# Side-chain changes in a minibinder against a Salinimicrobium receiver domain

A lone aspartate is the only acidic residue in this binding site, which is otherwise rich in leucine and valine and includes a lysine and an arginine. The site belongs to a response regulator receiver domain-containing protein from Salinimicrobium.

Target sequence: MFVSNDAQSLEILVVDDDKVVTLLHKNLLRNSGLNWPPVICENGLEAFKYIEKNDGDRKHFLIFLDLNMPVLNGWKFLKKLKKLELLSRVNVVIVTSSINQKDYLKAQKYESVLYYCKKPMRLECIEKIMDHEVLKPFFTDVTAQ

Starting minibinder: SIREVIEALTDAELARVRARAQQLYDAFKDLRDKYGLTEGNGIHIGLLEAILRIGQEEYEARQ

Co-folded model of the target and the binder:
């Protein structure tokens, strides 16, 4: 008899107000073997409320975060999230329309930010995520059995 | 589904989605023509083509 309840769960959020981009990212995640379906949030406030409501022990969030959104932008989201005392582990991938050094350096102030990628996200960015030590166990179930 | 998302759009949202999808399609097609599919742009192109096709059908249906 094998029984284990030490498994940790992963929940994926796509946070972007651009409906075409969210469709592209949803499809990319589906075709990459990542957890499906992701939760779609149209702004930072929706994402913040979702995380706060669904916080829990042994839970990971992987958040694909746009910086430029109405209501609560990506920077304000990161600031609010940093103040929240969560049980869950939060991992953020910033997905932005333009890459610049200033924003890259600002992103490094947040321990939750793993990667900084150009929007719409490409397979290169997904490959980095799937190889990350913390996240890799969620994606390698086919060969490890 | 893509169709369900598109059918639920207001007229203003549909116009924005169609224009945005066209903009992205043109950009990724240029990348494909210049660099091939090795940058993952092929997966986006296929979905953008579907969005454009379904968006056109929905636009025509609302006329």
């Amino acid at each position: 008899m094998f029984v284990s309840n030490d498994a940790q769960s992963l929940e994926i959020l796509v946070v972007d107000d651009d409906k075409v981009v969210t469709l592209l990212h949803k499809n990319l995640l589906r075709n990459s073997g990542l957890n499906w379906p992701p939760v779609i949030c149209e702004n930072g406030l929706e994402a913040f409320k979702y995380i706060e409501k669904n916080d829990g022990d042994r839970k990971h969030f992987l958040i694909f975060l746009d910086l430029n959104m109405p209501v609560l932008n990506g920077w304000k989201f990161l600031k609010k999230l940093k103040k929240l005392e969560l049980l869950s582990r939060v991992n953020v991938v910033i997905v932005t329309s333009s890459i610049n050094q200033k924003d890259y350096l600002k992103a490094q102030k947040y321990e939750s930010v793993l990667y900084y990628c150009k929007k719409p996200m490409r397979l290169e960015c997904i490959e980095k995520i799937m190889d990350h030590e913390v996240l890799k166990p969620f994606f390698t179930d086919v060969t490890a059995q | 589904s893509i169709r369900e998302v598109i059918e639920a759009l207001t007229d203003a949202e549909l116009a924005r989605v169609r224009a945005r999808a066209q903009q992205l399609y043109d950009a990724f097609k240029d990348l494909r023509d210049k660099y091939g599919l090795t940058e993952g742009n092929g997966i986006h192109i296929g979905l953008l083509e579907a969005i454009l096709r379904i968006g056109q059908e929905e636009y025509e249906a609302r006329q």

The binder's second helix lay against target D18, K19, V20, P120 and R122, while its third covered target L23, L24, N27 and L28. All structures and outcomes here were computed, and none was measured in an experiment. Each mutant was made from the running best and compared with it.

## L to I at position 24

Changing L to I at position 24 made the design rank far lower. The binder's L24, in helix 2, had rested against target V20 and P120, and the mutant could not be placed reliably. Isoleucine branches closer to the backbone, which may have suited this helical position poorly.

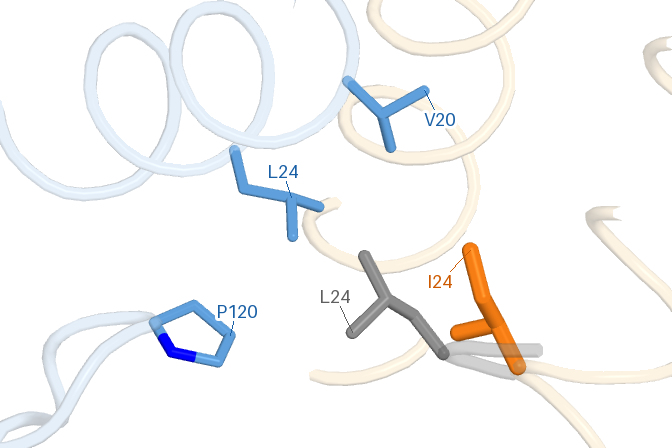
L to I at position 24, laid onto the earlier pose, with the old side chain gray, the new one orange and target V20, L24 and P120 blue. These views use one predicted model apiece and draw its polar contacts as dashes; the discussion ignores those that don't recur across predictions.

## A to M at position 21, I to T at position 43

With A to M at position 21 and I to T at position 43, predicted binding was much weaker. Binder A21 had touched target V20, and I43 had met target L28. No dependable pose emerged. Crowding by methionine or the loss of nonpolar surface with threonine could have been responsible.

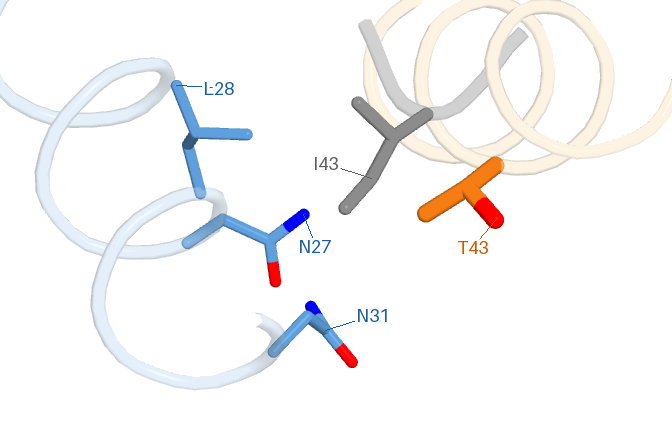
I to T at position 43, overlaid on the earlier pose near target N27, L28 and N31.

## E to Q at position 39, I to Y at position 51

The mutant combining E to Q at position 39 with I to Y at position 51 ranked far lower. In helix 3, E39 had grazed target L123 and I51 had leaned on target L23. The binding mode became uncertain, perhaps because tyrosine was too bulky, although the lost charge could also have mattered.

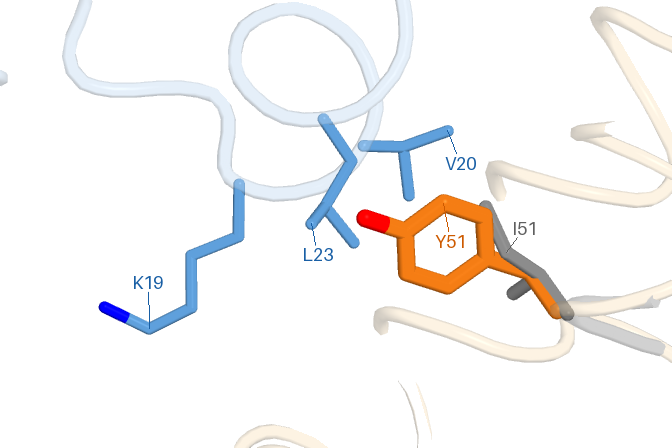
I to Y at position 51, overlaid on the earlier pose near target K19, V20 and L23.

## L to M at position 47

After a change of L to M at position 47, the binder was predicted to bind much more tightly. This helix 3 leucine had contacted target L23, L24 and N27, and methionine kept L24 and N27. The contacts alone did not explain the gain, though a flexible, unbranched chain may have fitted the target helix more comfortably. This mutant became the running best.

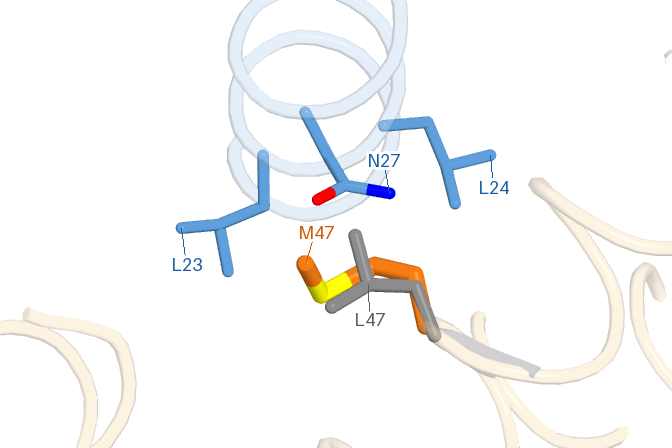
L to M at position 47, with target L23, L24 and N27.

## I to W at position 2

A much lower rank followed the change of I to W at position 2. The binder's I2, in helix 1, had made no lasting contact with the target, yet the tryptophan mutant lacked a reliable pose. No lost contact accounted for this result.

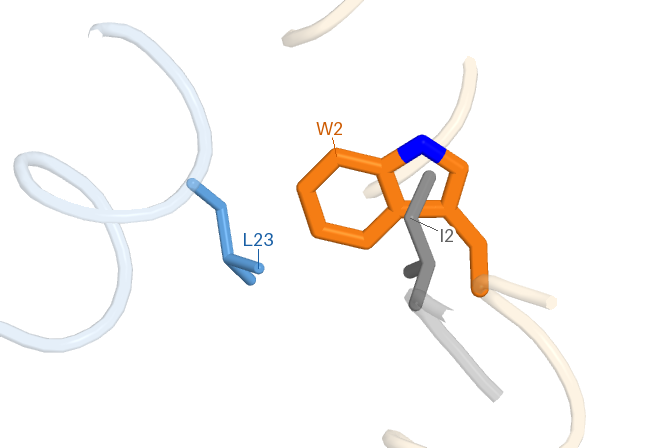
I to W at position 2, with target L23.

## R to E at position 20

Changing R to E at position 20 greatly weakened predicted binding. From helix 2, R20 had formed a salt bridge with target D18 and lain against V20. The mutant had no well-defined placement, plausibly because glutamate set a negative charge opposite the aspartate.

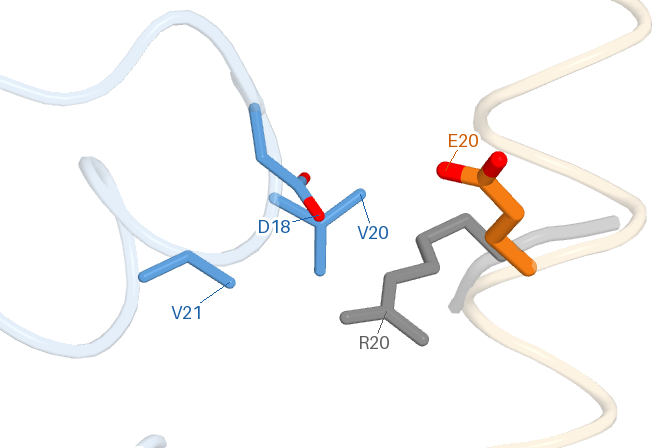
R to E at position 20, overlaid on the earlier pose near target D18, V20 and V21.

## L to V at position 48

The mutant with L to V at position 48 ranked far below the running best. Binder L48 had reached from helix 3 to target L24, and with valine the pose was uncertain. Valine is shorter and less suited to helices, so either reach or helix stability may have suffered.

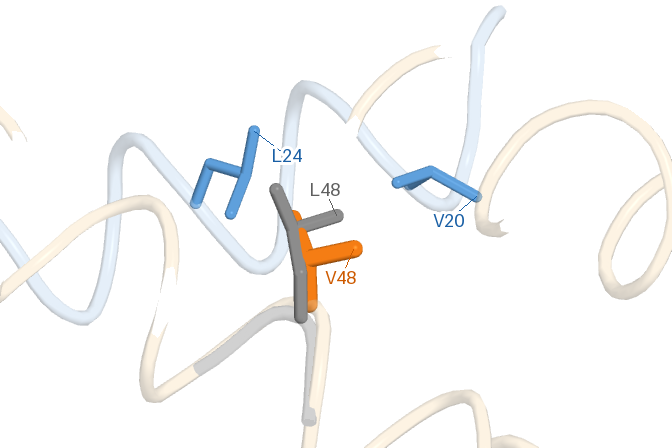
L to V at position 48, overlaid on the earlier pose near target V20 and L24.

## H to L at position 44

With H to L at position 44, the design was predicted to bind far more weakly. H44, in helix 3, had touched target L24 and L28 and hydrogen-bonded to the backbone of M121. Leucine, whose side chain cannot make that bond, met target P120 and R122 instead. Binder I2, E13 and I51 gained contacts while E39 and I43 lost theirs, suggesting that histidine had helped position the whole binder.

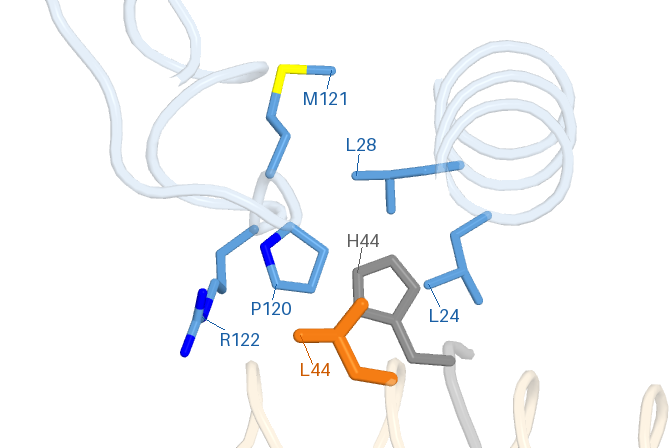
H to L at position 44, with target L24, L28, P120, M121 and R122.

## L to M at position 31, I to R at position 43

Together, L to M at position 31 and I to R at position 43 lowered the rank. Position 31 lost its faint contact with target R122, and position 43 traded target L28 for N31, although binder M47 picked up target L23. Giving up the nonpolar pairing with L28 was a plausible cost, but neither change was tested alone.

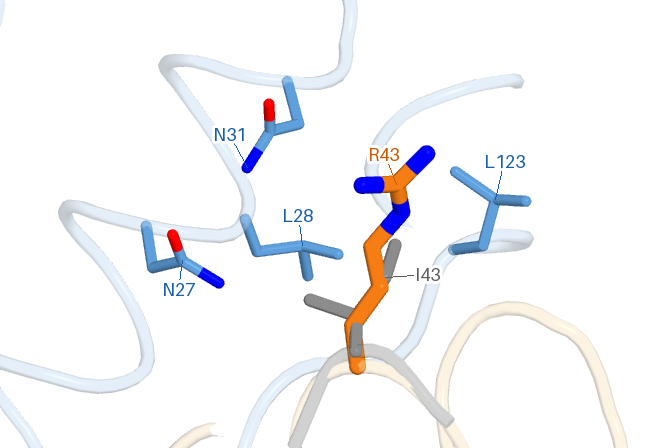
I to R at position 43, with target N27, L28, N31 and L123.

## A to I at position 21, G to Y at position 40

Pairing A to I at position 21 with G to Y at position 40 sent the rank far lower. Binder A21 had sat against target V20, while G40, in helix 3, had no consistent partner. Both changes added bulk, and either might have caused the loss of a clear pose.

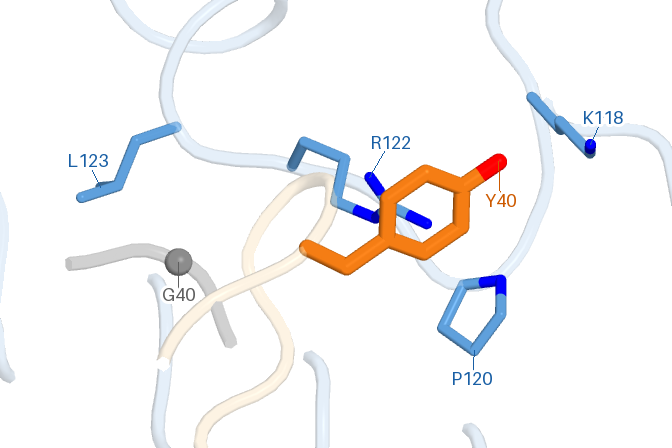
G to Y at position 40, overlaid on the earlier pose near target K118, P120, R122 and L123.

## E to Q at position 13, L to E at position 31

The mutant carrying E to Q at position 13 and L to E at position 31 ranked higher. Position 13 only brushed target K19 before and after. Further along helix 2, E31 formed a salt bridge with target R122, which leucine had scarcely reached, and binder L24 gained contact with target P120. The charge pairing was the likeliest explanation, though it was not isolated. Both changes joined M47 in the running best.

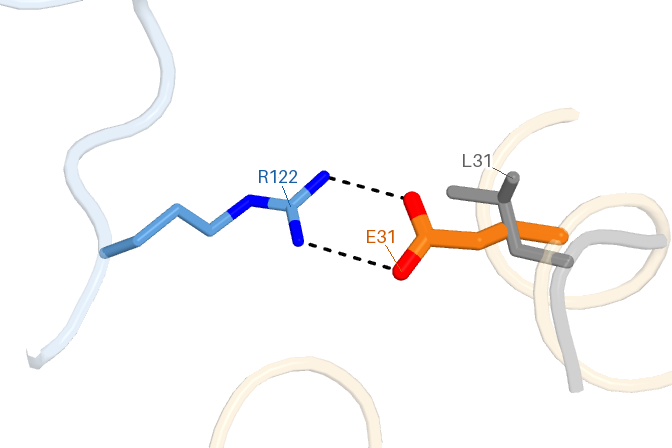
L to E at position 31, with target R122.

## G to V at position 40

Predicted binding weakened with G to V at position 40. Glycine had skimmed target L123, whereas valine pressed against L28, R122 and L123. Binder I43 lost its own contact with L123, so the added bulk may have disturbed a neighbor's packing.

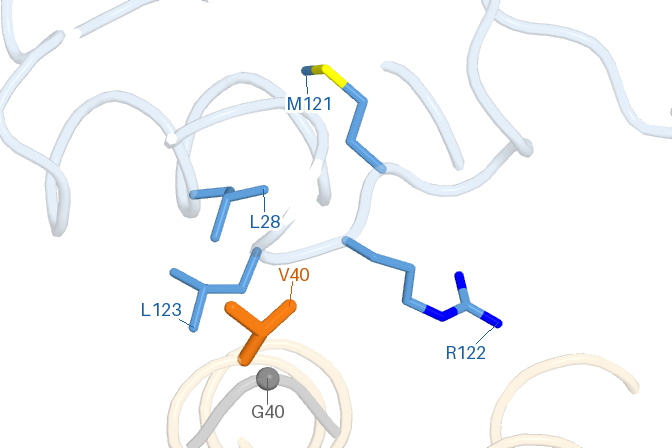
G to V at position 40, with target L28, M121, R122 and L123.

## R to K at position 20

Changing R to K at position 20 left the rank about the same. Lysine preserved the salt bridge to target D18 and the contact with V20, suggesting that either long, positive side chain could serve. Binder V17 lost touch with target K19, and binder L24 with target V20. The running best kept arginine.

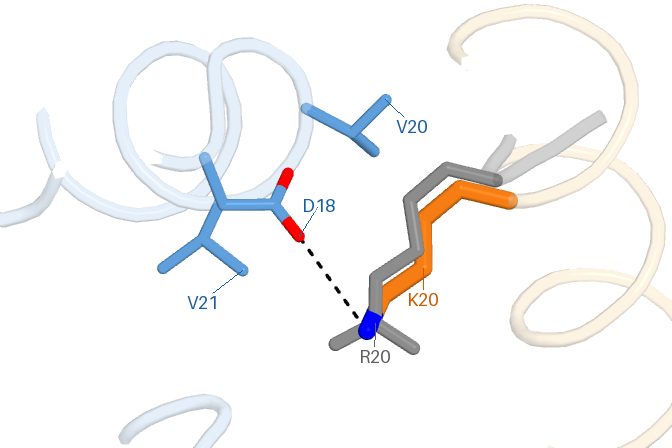
R to K at position 20, with target D18, V20 and V21.

## R to I at position 20, A to Y at position 21

The combination of R to I at position 20 and A to Y at position 21 was predicted to bind much more weakly. No trustworthy pose remained. Isoleucine could not replace the salt bridge to target D18, and tyrosine may have crowded target V20, where alanine had fitted. Their effects could not be separated.

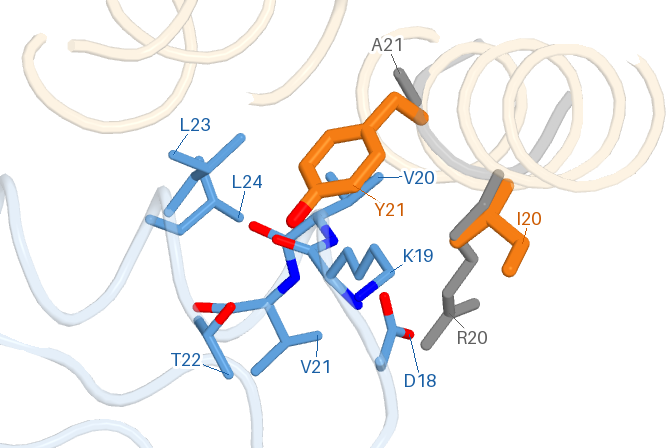
R to I at position 20 and A to Y at position 21, overlaid on the earlier pose near target D18 through L24.

## H to W at position 44

With H to W at position 44, the mutant ranked far lower. Histidine had contacted target L28 and bonded to the M121 backbone. Tryptophan spread across target L24, H25, L28, P120, M121 and R122 without that hydrogen bond. Binder I2 and Q13 gained contacts, but binder L24 lost target P120 and I43 lost target L28. As with leucine, new packing apparently could not replace histidine's bond and fit.

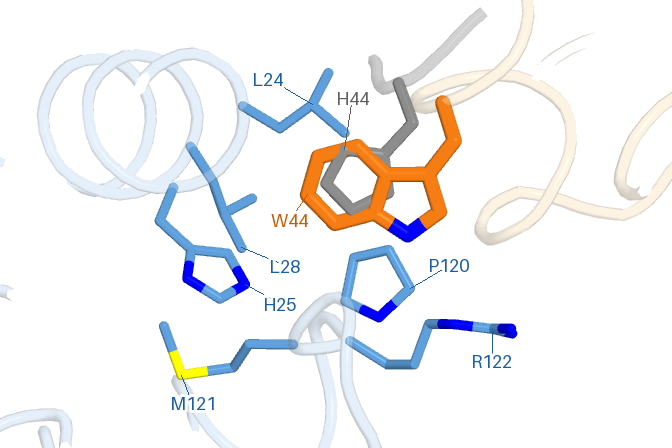
H to W at position 44, with target L24, H25, L28, P120, M121 and R122.

## L to F at position 24

The mutant with L to F at position 24 ranked roughly level with the running best. Phenylalanine retained target V20 and P120 and added V21, while binder V17 lost target K19. Like leucine, and unlike isoleucine, it does not branch next to the backbone, which may explain why it was tolerated. Leucine was kept.

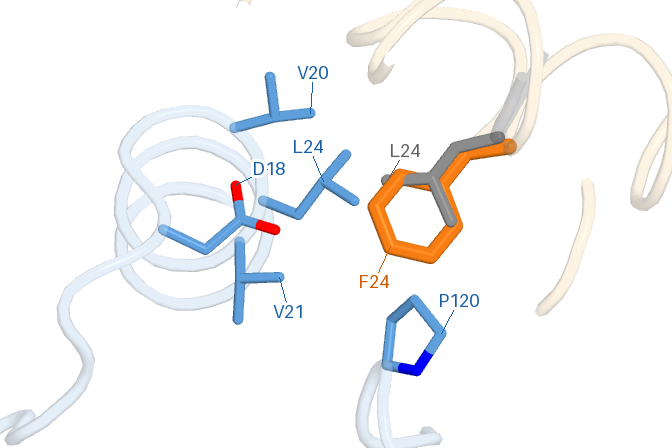
L to F at position 24, with target D18, V20, V21, L24 and P120.

## The resulting design and what this target wants

The overall best ranked far higher than the start. It carried E to Q at position 13, L to E at position 31 and L to M at position 47.

Final sequence: SIREVIEALTDAQLARVRARAQQLYDAFKDERDKYGLTEGNGIHIGMLEAILRIGQEEYEARQ

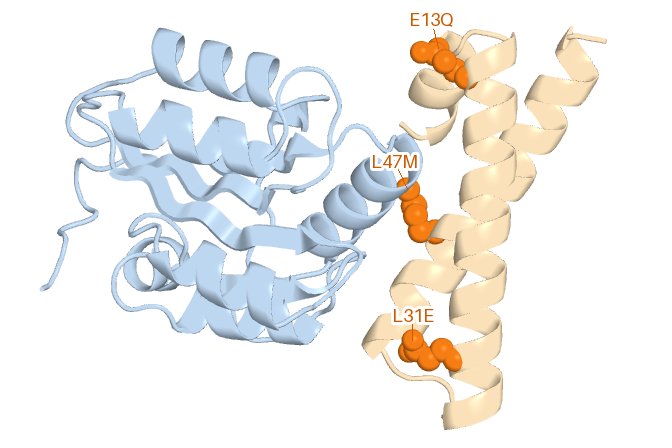
The final complex, with the target pale blue, the binder pale orange and the changed side chains as orange spheres.

The predictions favor a nonpolar binder face over the target's leucines: V5 and I51 against L23, L48 against L24, I43 against L28 and L123, and especially a flexible methionine at position 47. Around target V20 and P120, they favor leucine or phenylalanine at binder position 24, and possibly a small residue at 21, which was never changed alone.

Among polar contacts, they favor histidine at binder position 44 for the target's M121 backbone, arginine or lysine at 20 for D18, and probably glutamate at 31 for R122. They disfavor a negative charge at binder position 20, isoleucine at 24, valine at 48, tryptophan at 2 and added bulk at 40, as well as trading the hydrogen bond at 44 for nonpolar contact.